Mutations in a minibinder against a 2'-5' RNA ligase family protein from Actinomycetes

Target sequence: MILPAGTAFLDDLTVEAAALAGPGHWQTGQLGSAHFTVRALEGYRSEVPPDDPACARYLSALDRTATGPYRMRVTGLTLTPGSVMAAAEPVDGAADEFMDRLALELGPDGWFERPHGRRDIWYVNLLHFTGDITEPAKLIDWVAERRRLEPVEVVVPAAELVRFRLVGGERPHMRPVRL

Starting binder sequence: MSLKEQYEKLKKFLEKTEKMSDEEFKKEYEKEMKKSKYAKLMIKRNIDLGALNLIPAPVIRSILKLAFEDMKKNKF

The two are predicted to dock like this:
């Protein structure tokens, strides 16, 4: 379950981060990859048939709980050892209420994330590192200068049930595929 | 890093971690991510590393497995 978050603002930040990081990193903040994760539901499956019974239950839970639109406010950038992230907060209670109601509605179907508890931050992963960073000090300084941004609103019309595919090439990215 | 080099690195890491518990896997993943010159510089500058702890280990496994399988389909 994701909130699709593609915007020119996040695209531009991802392009800048990728330029500092060097080639081969996944550009998860652009090319249709940008999203907020509400809840992961399963591990990797090679095949998801159109009539998959688990997906039908997930879609039913989505239908009963998703109310959108979701207004999210990007507030700044941060780093992890493996990524550049855009931190965000909901403008109102809609996204957090959806996350909480989805967890209740899923019940036994929420097994995959249940041991980890509730997600307590909202973020978009902009860049996922796959190897060495070309300009590590410059990347760190670039993010440090953007720890606090003038807030930018991202409006997500609807939540989606998706699986991801890695698209290769010069600009590798995680393509969501709506189920 | 080339797609082939990414594939071989992922293959080795997935093989190494295949039978690990979620706690063991997350520790091994963090150890791997912290080896880079970038990560060492982050730590020296006291940058917040907390966001990795917010991603569930089975989700990280799923992302790595998906990337490995899609890389395998596309080229080699």

All structures and binding outcomes here were computed, and none was measured by experiment.

1. The first mutant changed the binder's K to Y at position 34, Y to D at 38, L to S at 54 and E to D at 69. K34 had touched target P81, L54 target I121 and E69 target Y44, while Y38 lay among target L79, P81, F129, I133, P136 and I140 and hydrogen-bonded to the T80 backbone. The mutant scored far below its parent, the starting design, and could not be placed reliably on the target. Burying a charge in the hydrophobic patch at 38 was a plausible cause, though not tested alone.

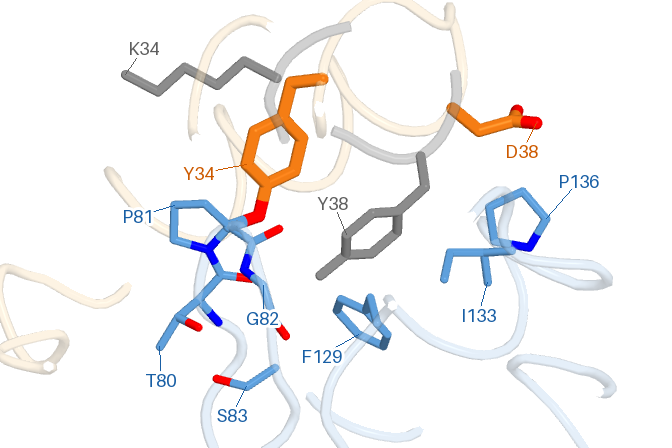
Y to D at 38 and K to Y at 34 near target T80, P81, F129, I133 and P136, with old side chains gray, new ones orange and target residues blue. Dashes in these pictures mark polar contacts in a single prediction; the text goes by what most predictions agree on, which may be fewer bonds.

2. N to S at position 53 altered a binder loop residue with no stable target contact. The result was a much poorer predicted binder. Serine made no steady contact either; binder I63 gained target M174, while Q6 and V59 lost packing on target T130 and F112. These distant shifts did not clearly explain the drop.

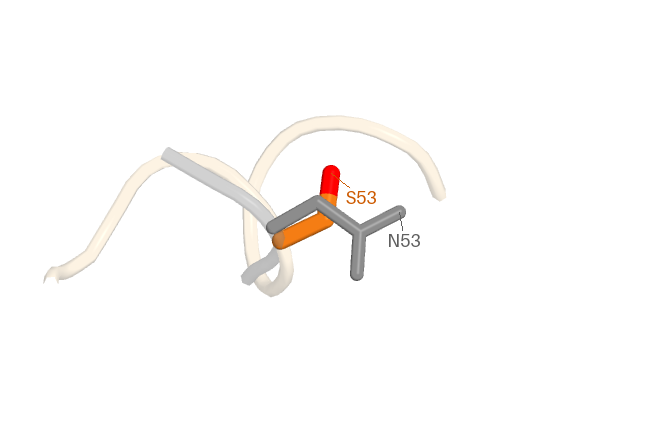
N to S at 53, with no target residue near enough to draw.

3. L to M at position 66 replaced a leucine in binder helix 4 that rested on target Y44, F164 and M174. This mutant came out ahead in the prediction and became the parent. Methionine kept those partners and added R165 and L166, although binder I47 and D70 lost some packing. Its longer, flexible chain probably fitted this surface better.

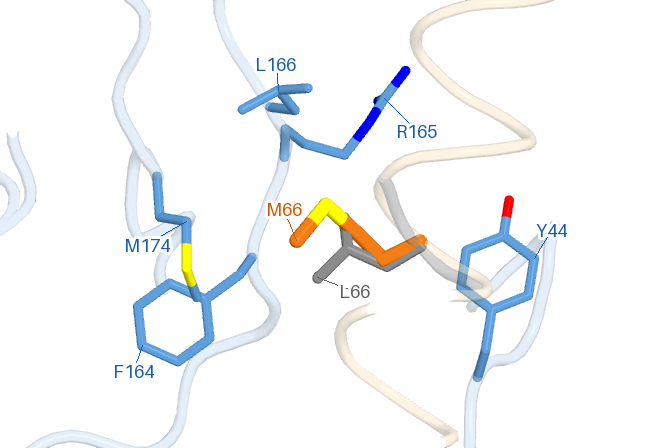
L to M at 66 among target Y44, F164, R165, L166 and M174.

4. This mutant combined R to V at position 45, I to Y at 47, L to Q at 49 and K to G at 73. R45 had formed a salt bridge with target D141, I47 grazed I140, L49 lay on P81, and K73 sat near the like-charged R165. It scored level with the parent, which was retained. Binder Y47 packed against target L79, I140 and V143, and the charge repulsion vanished, perhaps offsetting the lost salt bridge and P81 contact.

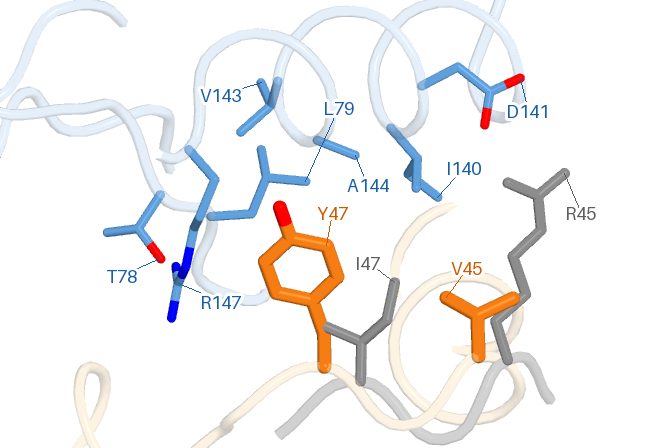
I to Y at 47 and R to V at 45 near target L79, I140, D141 and V143.

5. L to A at position 49 shortened the loop residue lying on target P81. The prediction hardly moved, and the parent stayed. Alanine touched target T78 instead, suggesting that leucine was dispensable here.

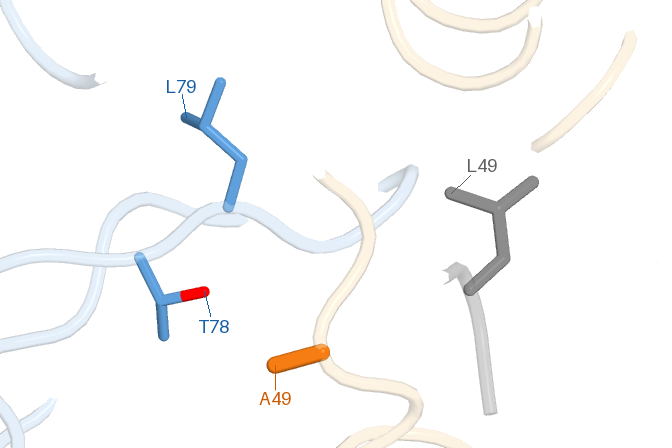
L to A at 49 near target T78 and L79, with the old binder overlaid on the new pose.

6. The mutations were K to F at position 37, Y to L at 38, I to V at 47 and E to D at 69. K37 had no steady partner, Y38 filled the hydrophobic patch, I47 brushed target I140, and E69 touched target Y44. The mutant tied with the parent in the prediction and was not kept. Binder F37 reached target P136, and D69 hydrogen-bonded to Y44. Leucine at 38 preserved the packing without the bond to T80, so hydrophobic filling seemed to matter more than the hydroxyl.

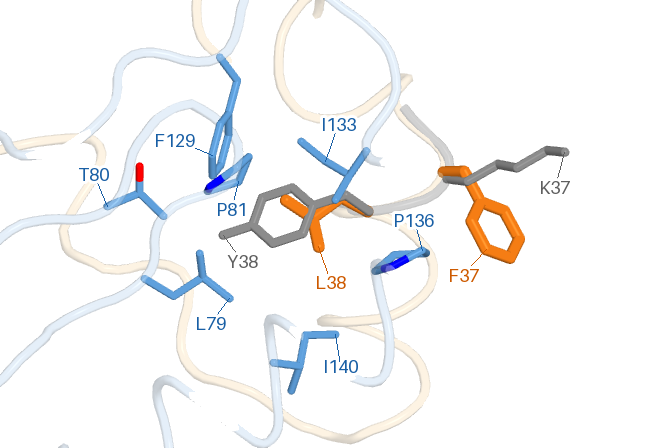
Y to L at 38 and K to F at 37 beside target L79, P81, F129, I133, P136 and I140.

7. M to W at position 1 enlarged a terminal residue that skimmed target P23, G24, T130 and G131. The mutant fell far behind in the prediction. Tryptophan settled on G131, while binder L41 lost target A137 and I140 and other contacts shifted. The bulky ring may have nudged the binder out of position.

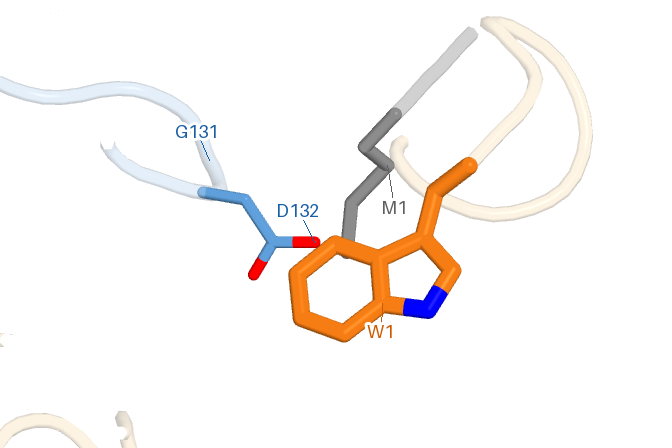
M to W at 1 near target G131 and D132, with the old binder overlaid on the new pose.

8. A to I at position 67 put a branched side chain where alanine had met target W26. It scored below the parent. Isoleucine touched both W26 and T130, but binder Q6 lost its hydrogen bonds to target T130 and the G24 backbone, possibly through crowding.

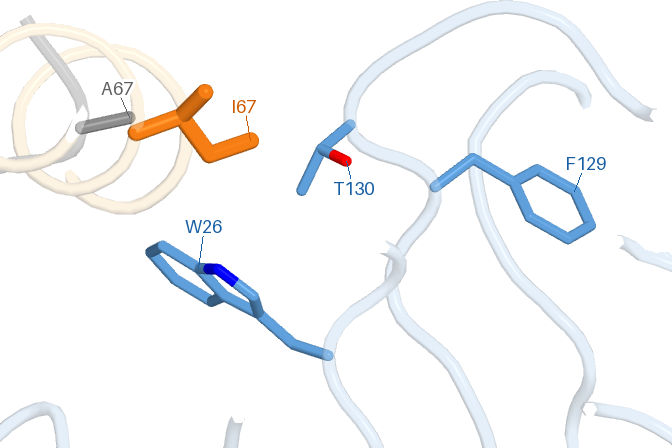
A to I at 67 near target W26, F129 and T130, with the old binder overlaid on the new pose.

9. A to W at position 67 placed an aromatic ring at the same site on target W26. This mutant was a poorer predicted binder than the parent. Tryptophan also reached T130, and the same Q6 bonds disappeared. Both mutants suggested that extra bulk here displaced helix 1.

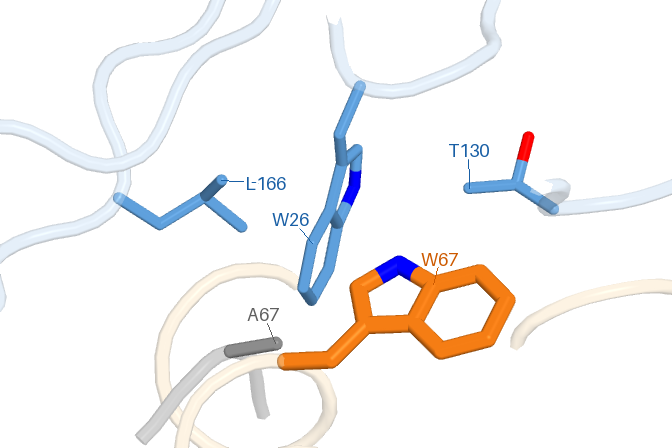
A to W at 67 near target W26, T130 and L166.

10. S to F at position 62 replaced a serine that touched target G43 and hydrogen-bonded to the Y44 backbone. The mutant came out behind in the prediction. Phenylalanine packed on G43, Y44 and F164, but the added surface apparently could not repay the lost hydrogen bond.

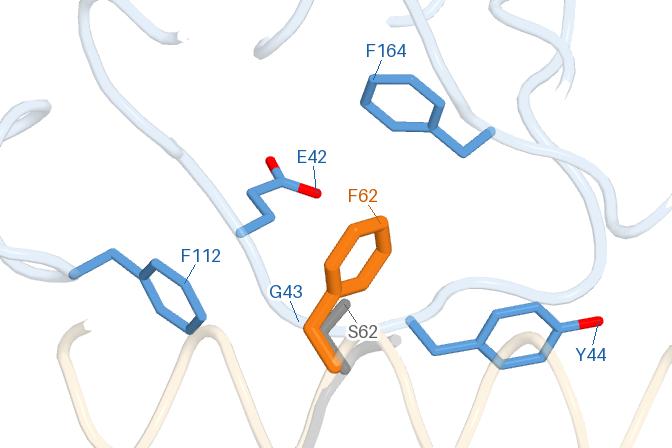
S to F at 62 near target G43, Y44 and F164.

11. A to G at position 51 removed a loop methyl group lying against target T80. Predicted binding was essentially unchanged, and the parent stood. Glycine made no lasting contact, so that methyl probably contributed little.

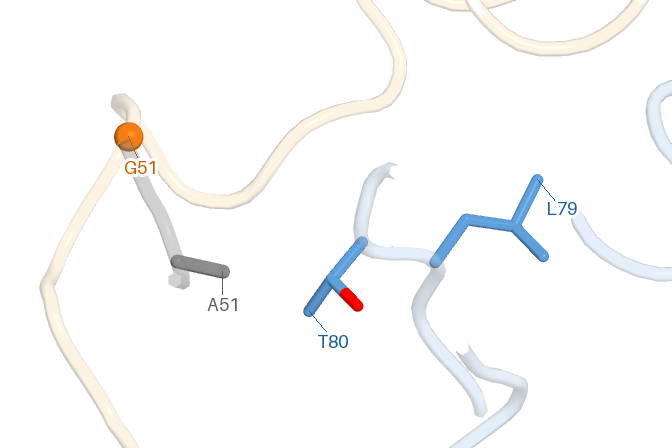
A to G at 51 beside target L79 and T80.

12. This mutant carried L to Y at position 41, R to Y at 45, E to N at 69 and M to F at 71. L41 had covered target P136, A137 and I140, R45 paired with D141, and E69 and M71 touched Y44 and L166, respectively. It scored below the parent. Binder N69 and F71 kept their partners, but Y41 missed I140 and Y45 had no steady contact. A looser hold by helix 3 was a possible reason.

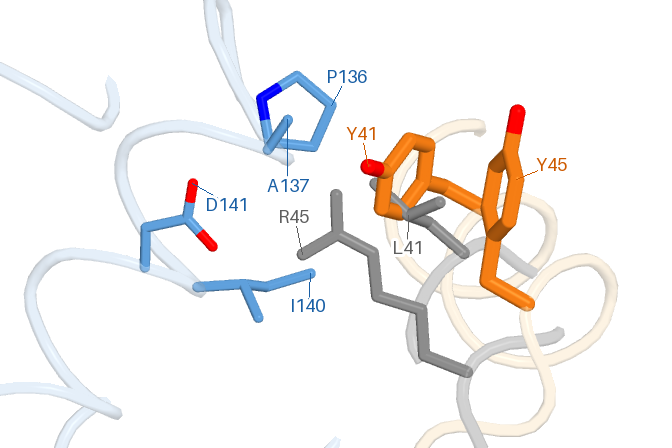
L to Y at 41 and R to Y at 45 near target P136, A137, I140 and D141.

13. The mutations were K to L at position 9, D to E at 22, K to S at 65 and K to V at 73. K9 and D22 had grazed target T130 and H116, K65 lay on Y44, and K73 was near R165. A poorer predicted binder resulted. Binder E22 hydrogen-bonded to H116 and S65 still touched Y44, while L9 and V73 made no stable contacts. Nothing here clearly explained the decline.

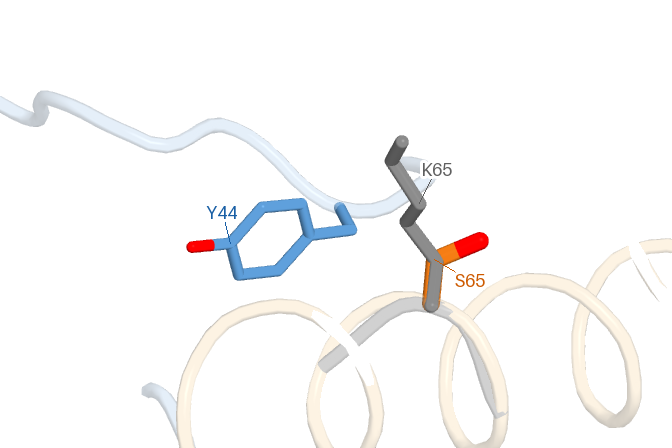
K to S at 65 beside target Y44.

14. D to K at position 70 reversed the charge of a residue that formed a salt bridge with target R165 and a hydrogen bond to the L166 backbone. The prediction put it behind the parent. Lysine merely packed on L166, and binder Q6 lost its hydrogen bonds too. A positive side chain likely suited this arginine-bearing site poorly.

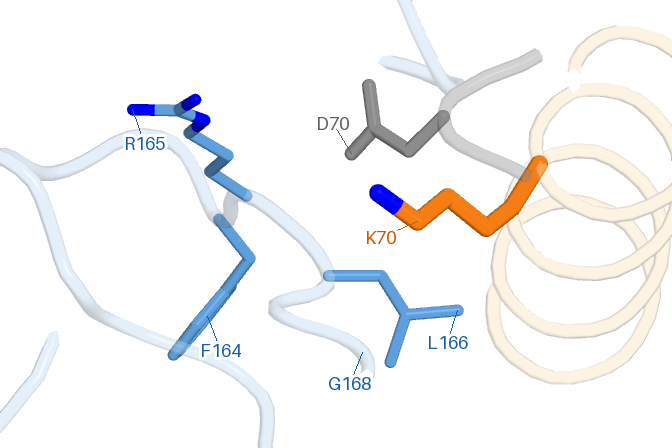
D to K at 70 near target F164, R165 and L166.

15. This mutant joined R to Y at position 45, L to W at 52, D to E at 70 and M to F at 71. R45 and D70 had paired with target D141 and R165, while L52 and M71 touched target P81 and L166. It scored far below the parent. Binder W52 and F71 kept those contacts, but the salt bridges and the backbone bonds to target L166 and G24 were gone. Glutamate may have been too long to stand in for aspartate, though no mutation could be blamed alone.

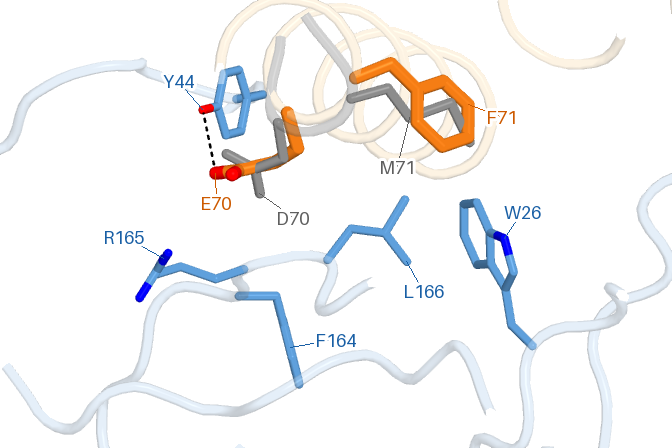
D to E at 70 and M to F at 71 near target W26, Y44, R165 and L166.

16. The mutations were M to Q at position 42, I to L at 55, M to T at 71 and K to F at 73. M42 had packed on target L79 and T80, I55 grazed M85 and Y123, M71 lay on L166, and K73 neighbored R165. The mutant was a much poorer predicted binder. Binder L55 packed on Y123, but Q42 shifted to I140, T71 and F73 made only glancing contact, and Q6 lost its bond to G24. Swapping hydrophobic methionines for polar residues may have contributed.

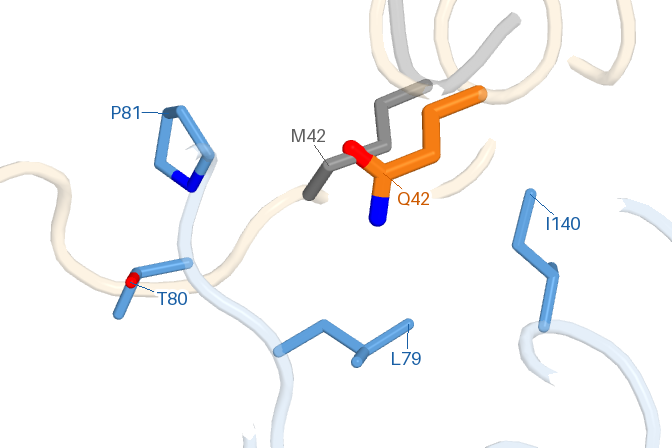
M to Q at 42 near target L79, T80, P81 and I140.

17. This mutant combined L to F at position 3, Y to L at 38, N to G at 46 and N to S at 53. L3 had only brushed target G169, Y38 occupied the hydrophobic patch, and neither asparagine had a steady partner. It scored above the parent and replaced it. Binder F3 packed on target L166, G168 and P172, L38 still filled the patch, and G46 and S53 stayed off the target. The new aromatic contact was a plausible but unisolated source of the gain. Serine at 53 had scored far lower alone, so its effect appeared to depend on context.

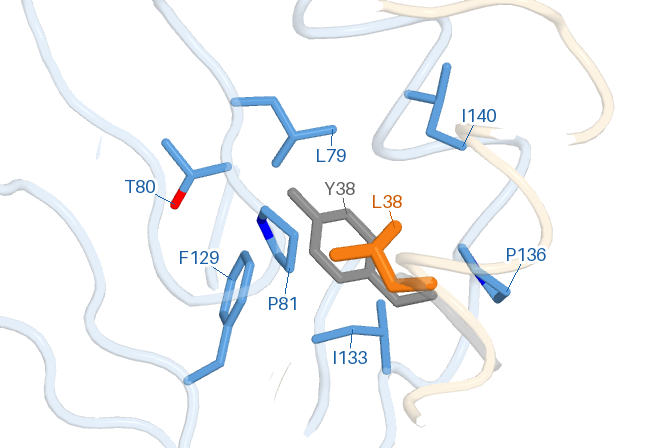
Y to L at 38 among target L79, P81, F129, I133, P136 and I140.

The best design carried the mutations of mutants 3 and 17. It scored far above the start, with a confidently modelled interface.

Final binder sequence: MSFKEQYEKLKKFLEKTEKMSDEEFKKEYEKEMKKSKLAKLMIKRGIDLGALSLIPAPVIRSILKMAFEDMKKNKF

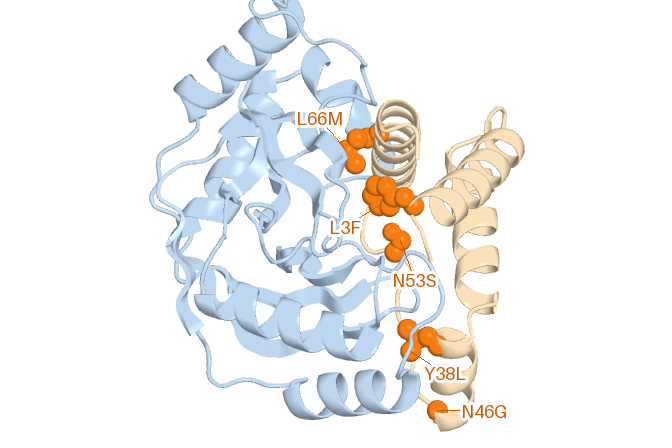
The final complex, with the target pale blue, the binder pale orange and side chains that differ from the start as orange spheres.

The predictions favored hydrophobic cover of two target regions. Around target L79, P81, F129, I133, P136 and I140, binder position 38 accepted leucine or tyrosine, supported by L41 and M42. Around target Y44, F164, L166 and M174, methionine was preferred to leucine at binder 66, with M71 alongside and phenylalanine at 3 a likely help.

The predictions also favored keeping polar anchors: binder S62 to the target Y44 backbone, D70 to R165 and the L166 backbone, and Q6 to G24 and T130. Binder positions 47, 49 and 51 were more forgiving, and the R45 salt bridge could be lost alongside other changes. The changes to avoid were bulk at binder 1, 62 or 67, a positive charge at 70, and probably charged or polar residues at 38 and 42.